Client: Which surface does my nanobody cover on this Vps16 N-terminal domain-containing protein from Meloidogyne?

The target is MNIAVDQCLSVAAHHFDSKLQKQLLKAASIGMRRCQRPYDADKFVRICRLLRVLNALRLMGIPLTFTQLEELSPASIVDRLVVLGHWPMAVKLCEFLEINSKEGVYKVIAHWCLAMMTTFKEQNRDSESANAHRIAELAQRLISRLRQYPAISYADVAEMASRQGLPALAEILLDLETNVADK

The starting binder is DVQLVESGGGLVQPGGSLRLSCAASGRTLSNYTMGWFRQAPGKAREFVVAIDRFGFTLDAVSLEGRFTISRDNAKNTVYLQINSLRPEDTAVYYCASDLDSRYYDMDYRNYYDYWGQGTLVTVSS

Folding the sequences together gives this model.
Amino acid sequence: MNIAVDQCLSVAAHHFDSKLQKQLLKAASIGMRRCQRPYDADKFVRICRLLRVLNALRLMGIPLTFTQLEELSPASIVDRLVVLGHWPMAVKLCEFLEINSKEGVYKVIAHWCLAMMTTFKEQNRDSESANAHRIAELAQRLISRLRQYPAISYADVAEMASRQGLPALAEILLDLETNVADK
Amino acid sequence: DVQLVESGGGLVQPGGSLRLSCAASGRTLSNYTMGWFRQAPGKAREFVVAIDRFGFTLDAVSLEGRFTISRDNAKNTVYLQINSLRPEDTAVYYCASDLDSRYYDMDYRNYYDYWGQGTLVTVSS
Repeated sequence: MNIAVDQCLSVAAHHFDSKLQKQLLKAASIGMRRCQRPYDADKFVRICRLLRVLNALRLMGIPLTFTQLEELSPASIVDRLVVLGHWPMAVKLCEFLEINSKEGVYKVIAHWCLAMMTTFKEQNRDSESANAHRIAELAQRLISRLRQYPAISYADVAEMASRQGLPALAEILLDLETNVADK
Repeated sequence: DVQLVESGGGLVQPGGSLRLSCAASGRTLSNYTMGWFRQAPGKAREFVVAIDRFGFTLDAVSLEGRFTISRDNAKNTVYLQINSLRPEDTAVYYCASDLDSRYYDMDYRNYYDYWGQGTLVTVSS
């Protein structure tokens, strides 16, 4: 009977101490090899993966139990990370949870770009159209991030910039979208 | 109080490589965003590359990926690897740190609280 293995996994799943988690997972793996019937290896692997997610979320200020993680939709967790401004971690979680790129990584990067544009507008709301230098700086900062995430195009971000009242930024980003073929 | 000391600068030939070090005292670097900046003669200090406490990195688009940051938490040290050195890379290189950086601020020098004294890199044939 696999009761002892199940008990080790259950305790590991509901404990926040990563050192104790590792000890319990090691004990469970040893117990799995000593079961007369093969233990469900997929269950063991799933619990290990979810514990990695739980530990990462705790570092980001989202303390969830294993039961809570199992009951939440992946999209709800990603949305929480986006609200907290943890965009690179939200991208990693989308990939880890295999969320399709349209509902996952694309959405996260779009919110990141929107947050940068919103912050720029607040910091420059007293400024007139003479902000060409600051727009160019914002463009370079967006590009340094966007080139790491091909799920969203410069054209998509340019459309967002236009909707945010930043047409000069939109023009810069559109020029980048077309210039590879023009060389 | 954090004190940052850069080292590893010197004279190098074009096309060469160089590894700069930034050693910290006073506090553990693993909780900091760390950045490298440089200042060429007669120019403003510019962003090179940064790494946050979770390992996310940003680098300046103009540097074409030739600059790589890494962190060794056991040695409380951050490194800058510079490859395919060019004469325009001649500058004083500065290490900087910040506890509370937002991801959209890692490439902006005004949000770094602590700076080293700099190390000179000269690229000359």

Consultant: It covers a largely hydrophobic patch around target Met60, Trp87, Pro88 and Trp112, and a helix bearing Arg141, Arg145 and Arg147. CDR2 and CDR3 supply most contacts. Numbering is sequential along each chain, rather than by an antibody scheme. All structures and binding effects here are calculated, and only experiments could confirm them.

Client: What does F56L+T57G+L58Y in the binder's CDR2 do?

Consultant: Computed binding goes down sharply. Binder Phe56 lay against target Pro88, Trp112 and Tyr149, Thr57 made a backbone hydrogen bond to Gln148, and Leu58 rested on Ser144 and Arg145. The mutant has no reliable placement, so I can only infer that reshaping this stretch spoils its fit.

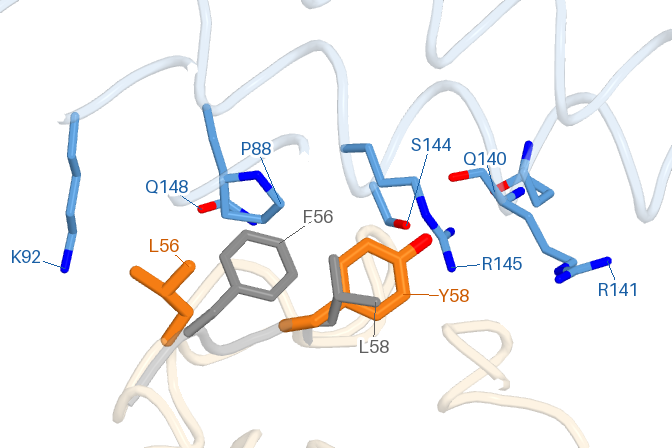
F56L and L58Y are overlaid on the earlier pose near target Pro88, Ser144 and Arg145, with old side chains gray, new ones orange and target residues blue. These views use one predicted model apiece and draw its polar contacts as dashes; only those that persist from model to model count as bonds in the text.

Client: And T33S+D100N+N110D, in CDR1 and CDR3?

Consultant: The calculation disfavors it. None of these binder residues touched the target consistently, and the mutant's position is uncertain, so contacts don't explain the loss.

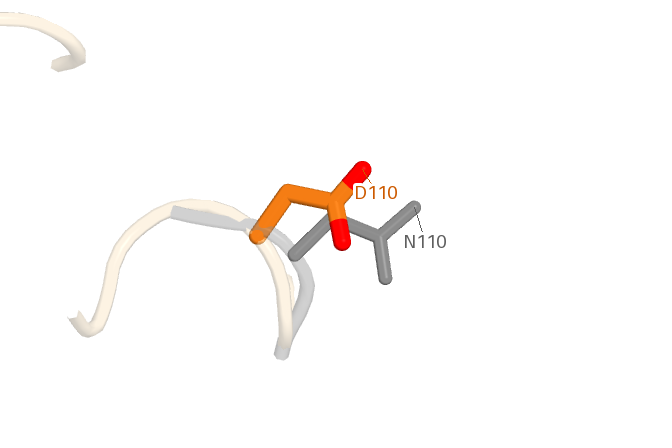
N110D is overlaid on the earlier pose, with no target residue close enough to show.

Client: What about R53F+F54S+R109P, in CDR2 and CDR3?

Consultant: It is predicted to stabilize the complex and becomes the working design. Binder Phe53, unlike the arginine, meets target Met60, taking over from Phe54. Ser54 makes a backbone hydrogen bond to target Lys92, and binder Phe56 adds Gln148. Position 109 has no persistent contact either way. A ring plausibly suits methionine's greasy side chain, but no substitution earns credit alone.

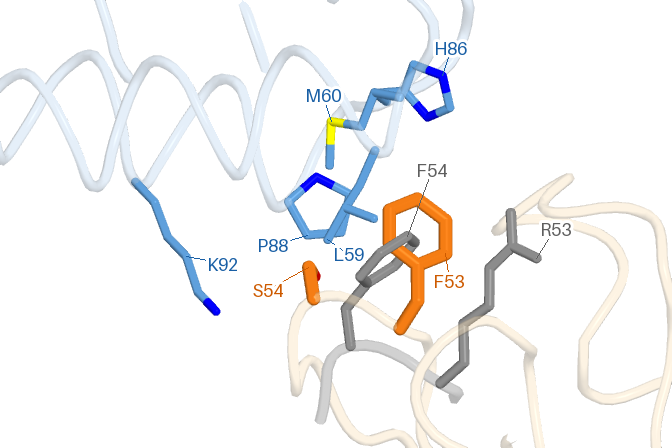
R53F and F54S appear with target Met60, His86 and Lys92.

Client: How does S54F+Y104W+Y108G compare with that working design?

Consultant: It is predicted to be very damaging. Binder Ser54 bonded to target Lys92, while CDR3's Tyr104 touched Trp87, Met116 and Thr119 and made backbone hydrogen bonds to Arg141 and Arg145. Tyr108 had no regular partner. Larger rings might crowd the interface, but no dependable pose emerges.

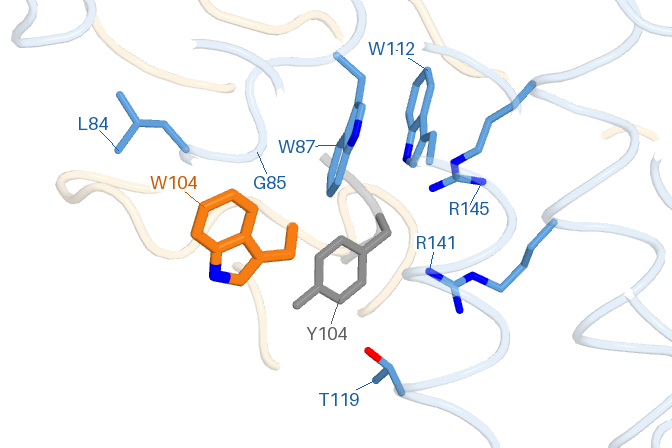
Y104W is overlaid on the earlier pose near target Trp87, Thr119 and Arg145.

Client: What happens with G55L+D107V+Y111H, across the same loops?

Consultant: Computed binding falls steeply. Binder Gly55 only grazed target Lys92 and Tyr111 had no lasting contact, but Asp107 formed salt bridges with Arg141 and Arg145. Valine cannot pair with those charges, which may explain why the mutant finds no clear placement.

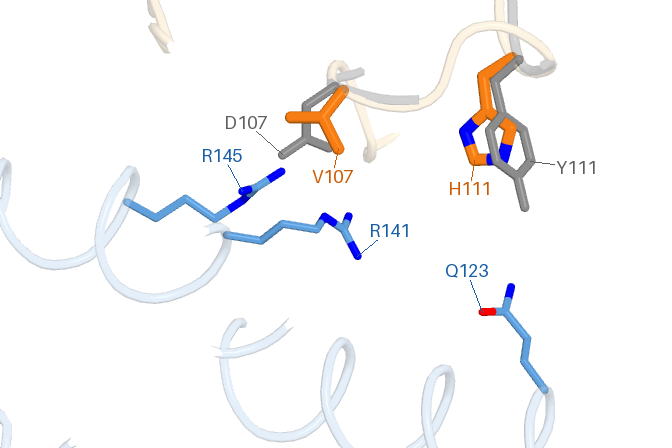
D107V and Y111H are overlaid on the earlier pose near target Gln123, Arg141 and Arg145.

Client: And D100N+Y103G+M106P, all in CDR3?

Consultant: The calculation strongly disfavors it. Binder Tyr103 covered target Gly85, His86 and Pro88, whereas the other two lacked consistent contacts. Glycine removes the ring and loosens the backbone, a possible cause, though the mutant's pose is too uncertain to tell.

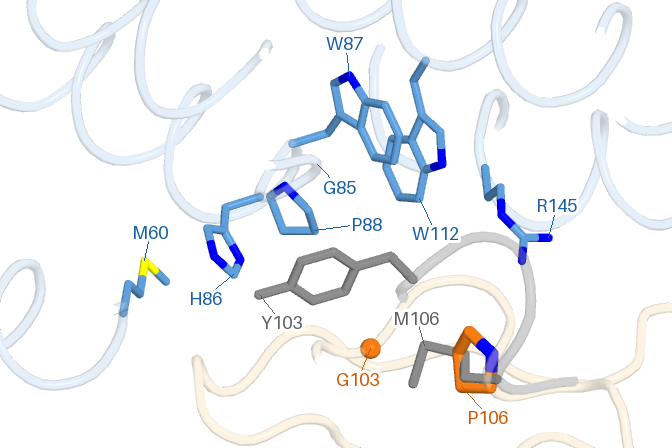
Y103G and M106P are overlaid on the earlier pose near target His86, Pro88 and Arg145.

Client: What does L29I+L99D+S101P do in CDR1 and CDR3?

Consultant: It is predicted to be advantageous and becomes the working design. Binder Ser101 merely brushed target His86, while Pro101 sits against it and may stiffen the loop. Positions 29 and 99 have no regular target partner before or after, leaving their share unknown.

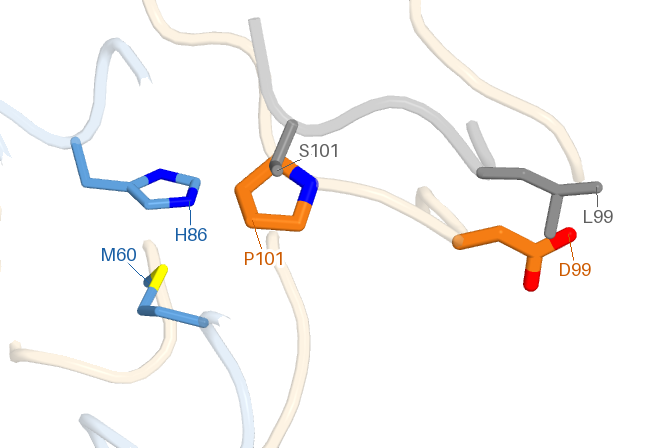
S101P and L99D appear with target Met60 and His86.

Client: How does F56D+Y103A+D107N fare?

Consultant: It is predicted to destabilize the complex greatly. Binder Phe56 and Tyr103 both lay against target Pro88 and Trp112, and Asp107 paired with Arg141 and Arg145. The mutant has no trustworthy pose, perhaps because it gives up aromatic surface and a complementary charge together.

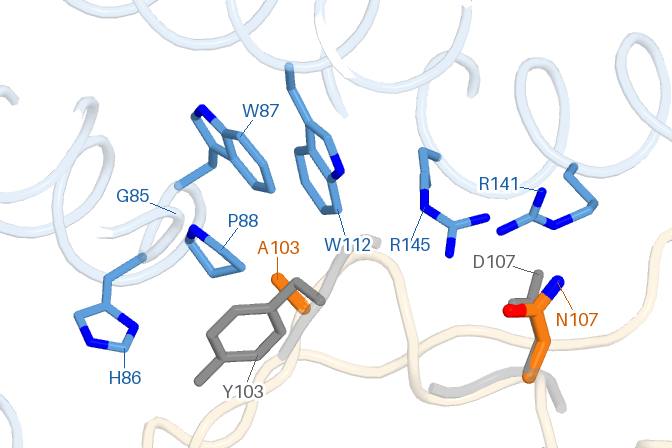
Y103A and D107N are overlaid on the earlier pose near target Trp112, Arg141 and Arg145.

Client: And M106P+Y108N in CDR3?

Consultant: Computed binding goes up greatly, making this the working design. Binder Pro106 only skims target Arg145, as methionine did, and Asn108 gives up the tyrosine's packing and hydrogen bond with Arg141. Binder Ser54 also loses Lys92, and Tyr104 loses Thr119. The gains come elsewhere: binder Asn31 reaches target Leu59, and Asp52 contacts and hydrogen-bonds to His86. I infer that a reshaped CDR3 seats the binder differently. M106P appeared in a disfavored mutant too, so its companions matter.

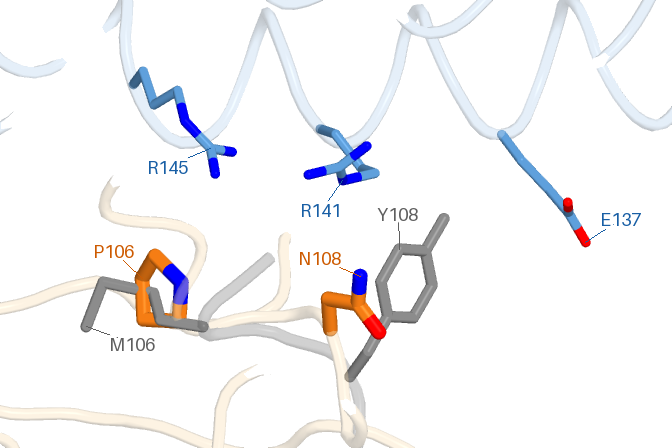
Y108N and M106P appear with target Glu137, Arg141 and Arg145.

Client: What about F53L+F56K+D107S?

Consultant: The calculation disfavors it heavily. Binder Phe53 now spans target Ala56, Leu59, Met60, His86 and Met89, and leucine offers less surface. Lys56 would put charge against target Pro88 and Trp112, while Ser107 cannot form salt bridges with the arginines. Any could contribute, and no convincing pose remains.

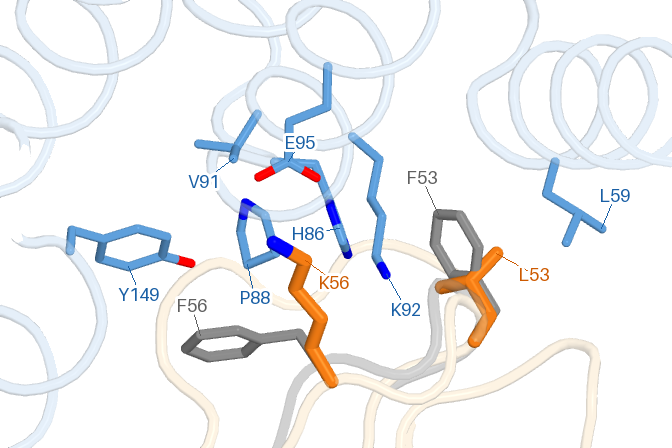
F56K and F53L are overlaid on the earlier pose near target Leu59, Pro88 and Lys92.

Client: And F53A+Y103R+Y104W?

Consultant: Computed binding goes down. Binder Ala53 loses the phenylalanine's contacts. Arg103 keeps the main-chain hydrogen bonds to target Leu84 and Gly85, which need no particular side chain. Trp104 retains Gly85, Pro88 and Trp112 but loses His86 and Trp87. Binder Asp52 trades His86 for Pro88, Ser54 leaves Met89, and Pro101 gains His86. Reduced hydrophobic coverage probably costs the most.

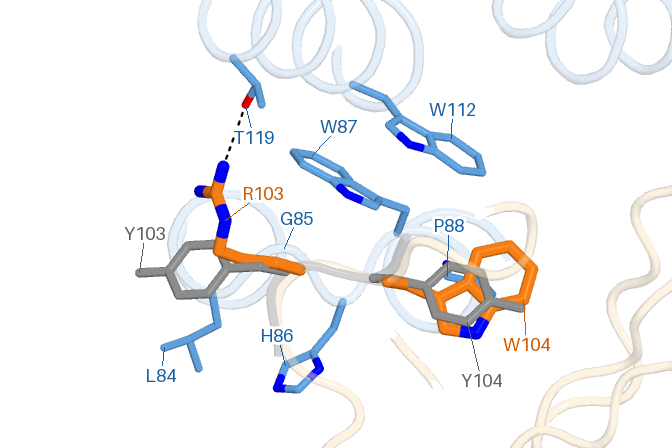
Y104W and Y103R appear with target Leu84, Gly85, Trp87 and Trp112.

Client: What does F53R+S54F+Y104P do?

Consultant: It is predicted to be severely damaging. The pose moves, with binder Arg53 just grazing target His86 and Phe54 taking Met60 and His86. Pro104 lies against target Trp87, Ala115, Met116 and Thr119 and bonds through its backbone to Trp112. It loses the Gly85 bond, possibly because proline has no backbone NH. Binder Asn31 and Asp52 lose their partners, and new contacts from Phe56 and Asp105 apparently don't compensate.

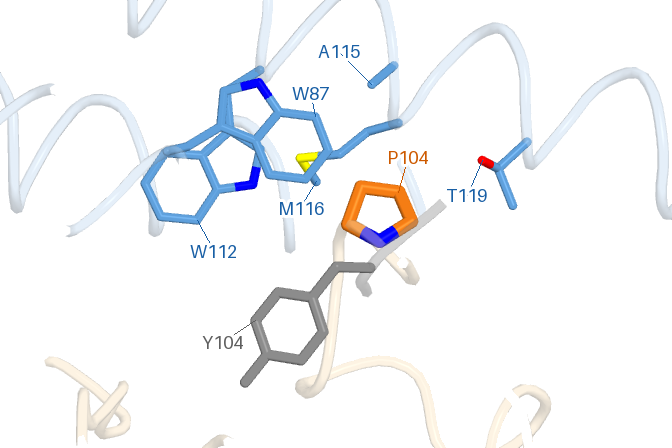
Y104P appears near target Trp87, Trp112 and Met116, with the old binder overlaid on the new pose.

Client: How about L58V+D105E, in CDR2 and CDR3?

Consultant: Computed binding drops sharply. Binder Leu58 rested on target Ser144 and Arg145, and Asp105 formed salt bridges with Arg141 and Arg145. Valine is shorter, and glutamate keeps the charge but is longer. Reach may therefore matter along this helix, although the mutant cannot be placed reliably.

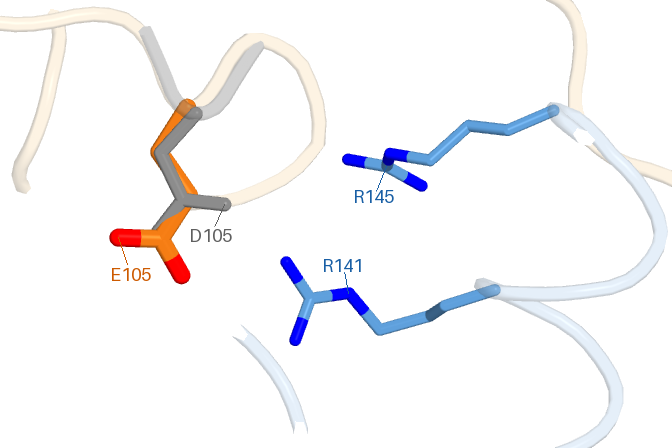
D105E is overlaid on the earlier pose beside target Arg141 and Arg145.

Client: And F56V+D59H+P106D?

Consultant: A large destabilization of the complex is predicted. Binder Phe56 filled the space by target Pro88, Trp112, Gln148 and Tyr149, Asp59 held Arg147 through a salt bridge and backbone hydrogen bond, and Pro106 skimmed Arg145. With no clear pose, I suspect lost bulk, charge or loop rigidity.

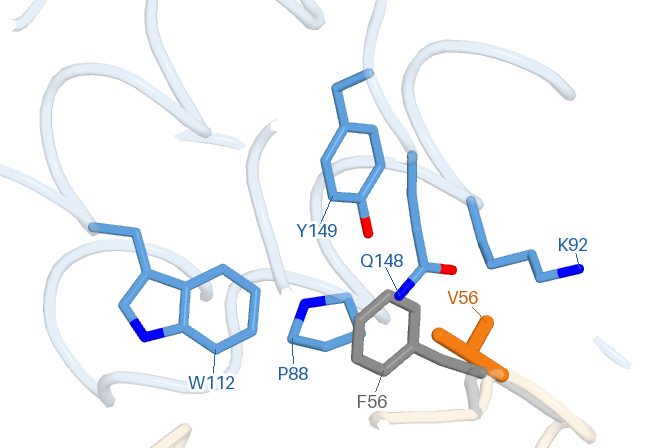
F56V is overlaid on the earlier pose near target Pro88, Trp112 and Tyr149.

Client: What happens with L58S+Y103L+Y104F?

Consultant: It is strongly disfavored by the calculation. Serine shrinks the binder side chain facing target Ser144 and Arg145. Both tyrosines bonded to the target's backbone at Gly85, and Tyr104 covered His86, Trp87, Pro88 and Trp112. The new arrangement is unresolved, and the loss can't be pinned on Tyr104's hydroxyl.

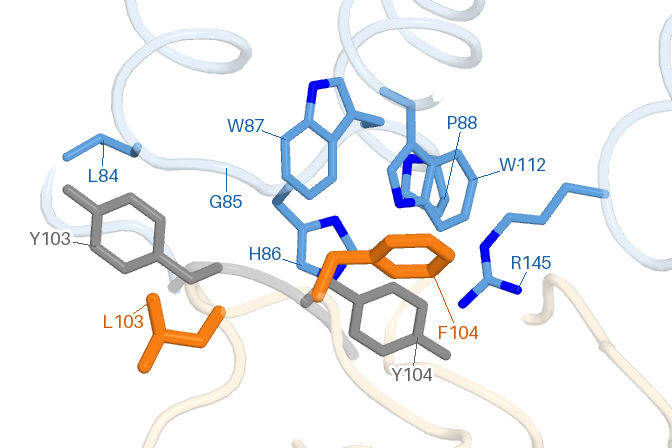
Y104F and Y103L are overlaid on the earlier pose near target Gly85, Trp87 and Trp112.

Client: And D59K+P101V?

Consultant: Computed binding goes down markedly. Binder Lys59 loses the aspartate's bonds to target Arg147 and only brushes Ser144, plausibly because like charges repel. Val101 loses the proline's contact with target Met60, and binder Asp52 and Phe53 both leave His86.

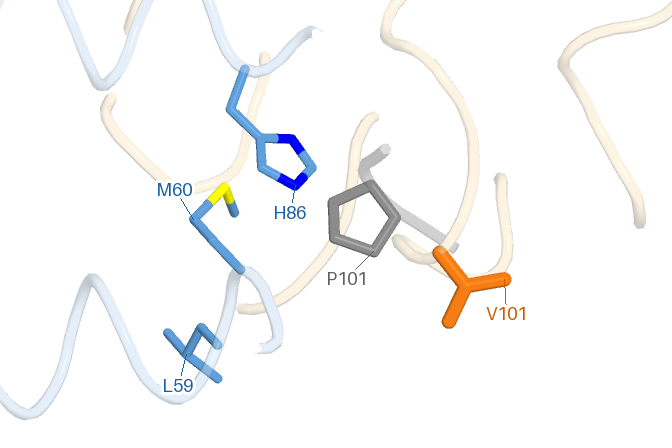
P101V appears with target Leu59, Met60 and His86.

Client: Which design comes out best?

Consultant: The working design carrying L29I+R53F+F54S+L99D+S101P+M106P+Y108N+R109P. Its predicted binding is far better than the start's, and its interface is modelled with confidence.

Its sequence is DVQLVESGGGLVQPGGSLRLSCAASGRTISNYTMGWFRQAPGKAREFVVAIDFSGFTLDAVSLEGRFTISRDNAKNTVYLQINSLRPEDTAVYYCASDDDPRYYDPDNPNYYDYWGQGTLVTVSS

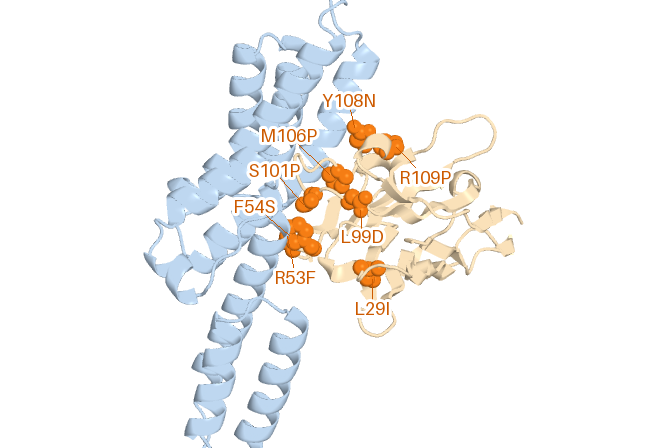
The final complex shows the target in pale blue and the binder in pale orange, with side chains that differ from the start as orange spheres.

Client: So what does this target want from a binder?

Consultant: The predictions favor aromatic rings on the hydrophobic patch: binder Phe53 over target Leu59, Met60 and Met89, with Phe56 and Tyr104 at Pro88 and Trp112. Along the basic helix, they favor binder Asp105 and Asp107 facing Arg141 and Arg145, Asp59 facing Arg147, and Leu58 against Ser144. Binder Asp52 supplies a hydrogen bond to target His86, while positions 103 and 104 pair with the backbone at Leu84 and Gly85, perhaps steadied by Pro101 and Pro106.

Substitutions always came in groups, so each preference is an inference. With that caution, avoid shrinking or charging the rings at 53 and 56, replacing either tyrosine at 103 and 104, shortening Leu58, or neutralizing, reversing or lengthening the aspartates that face the target's arginines.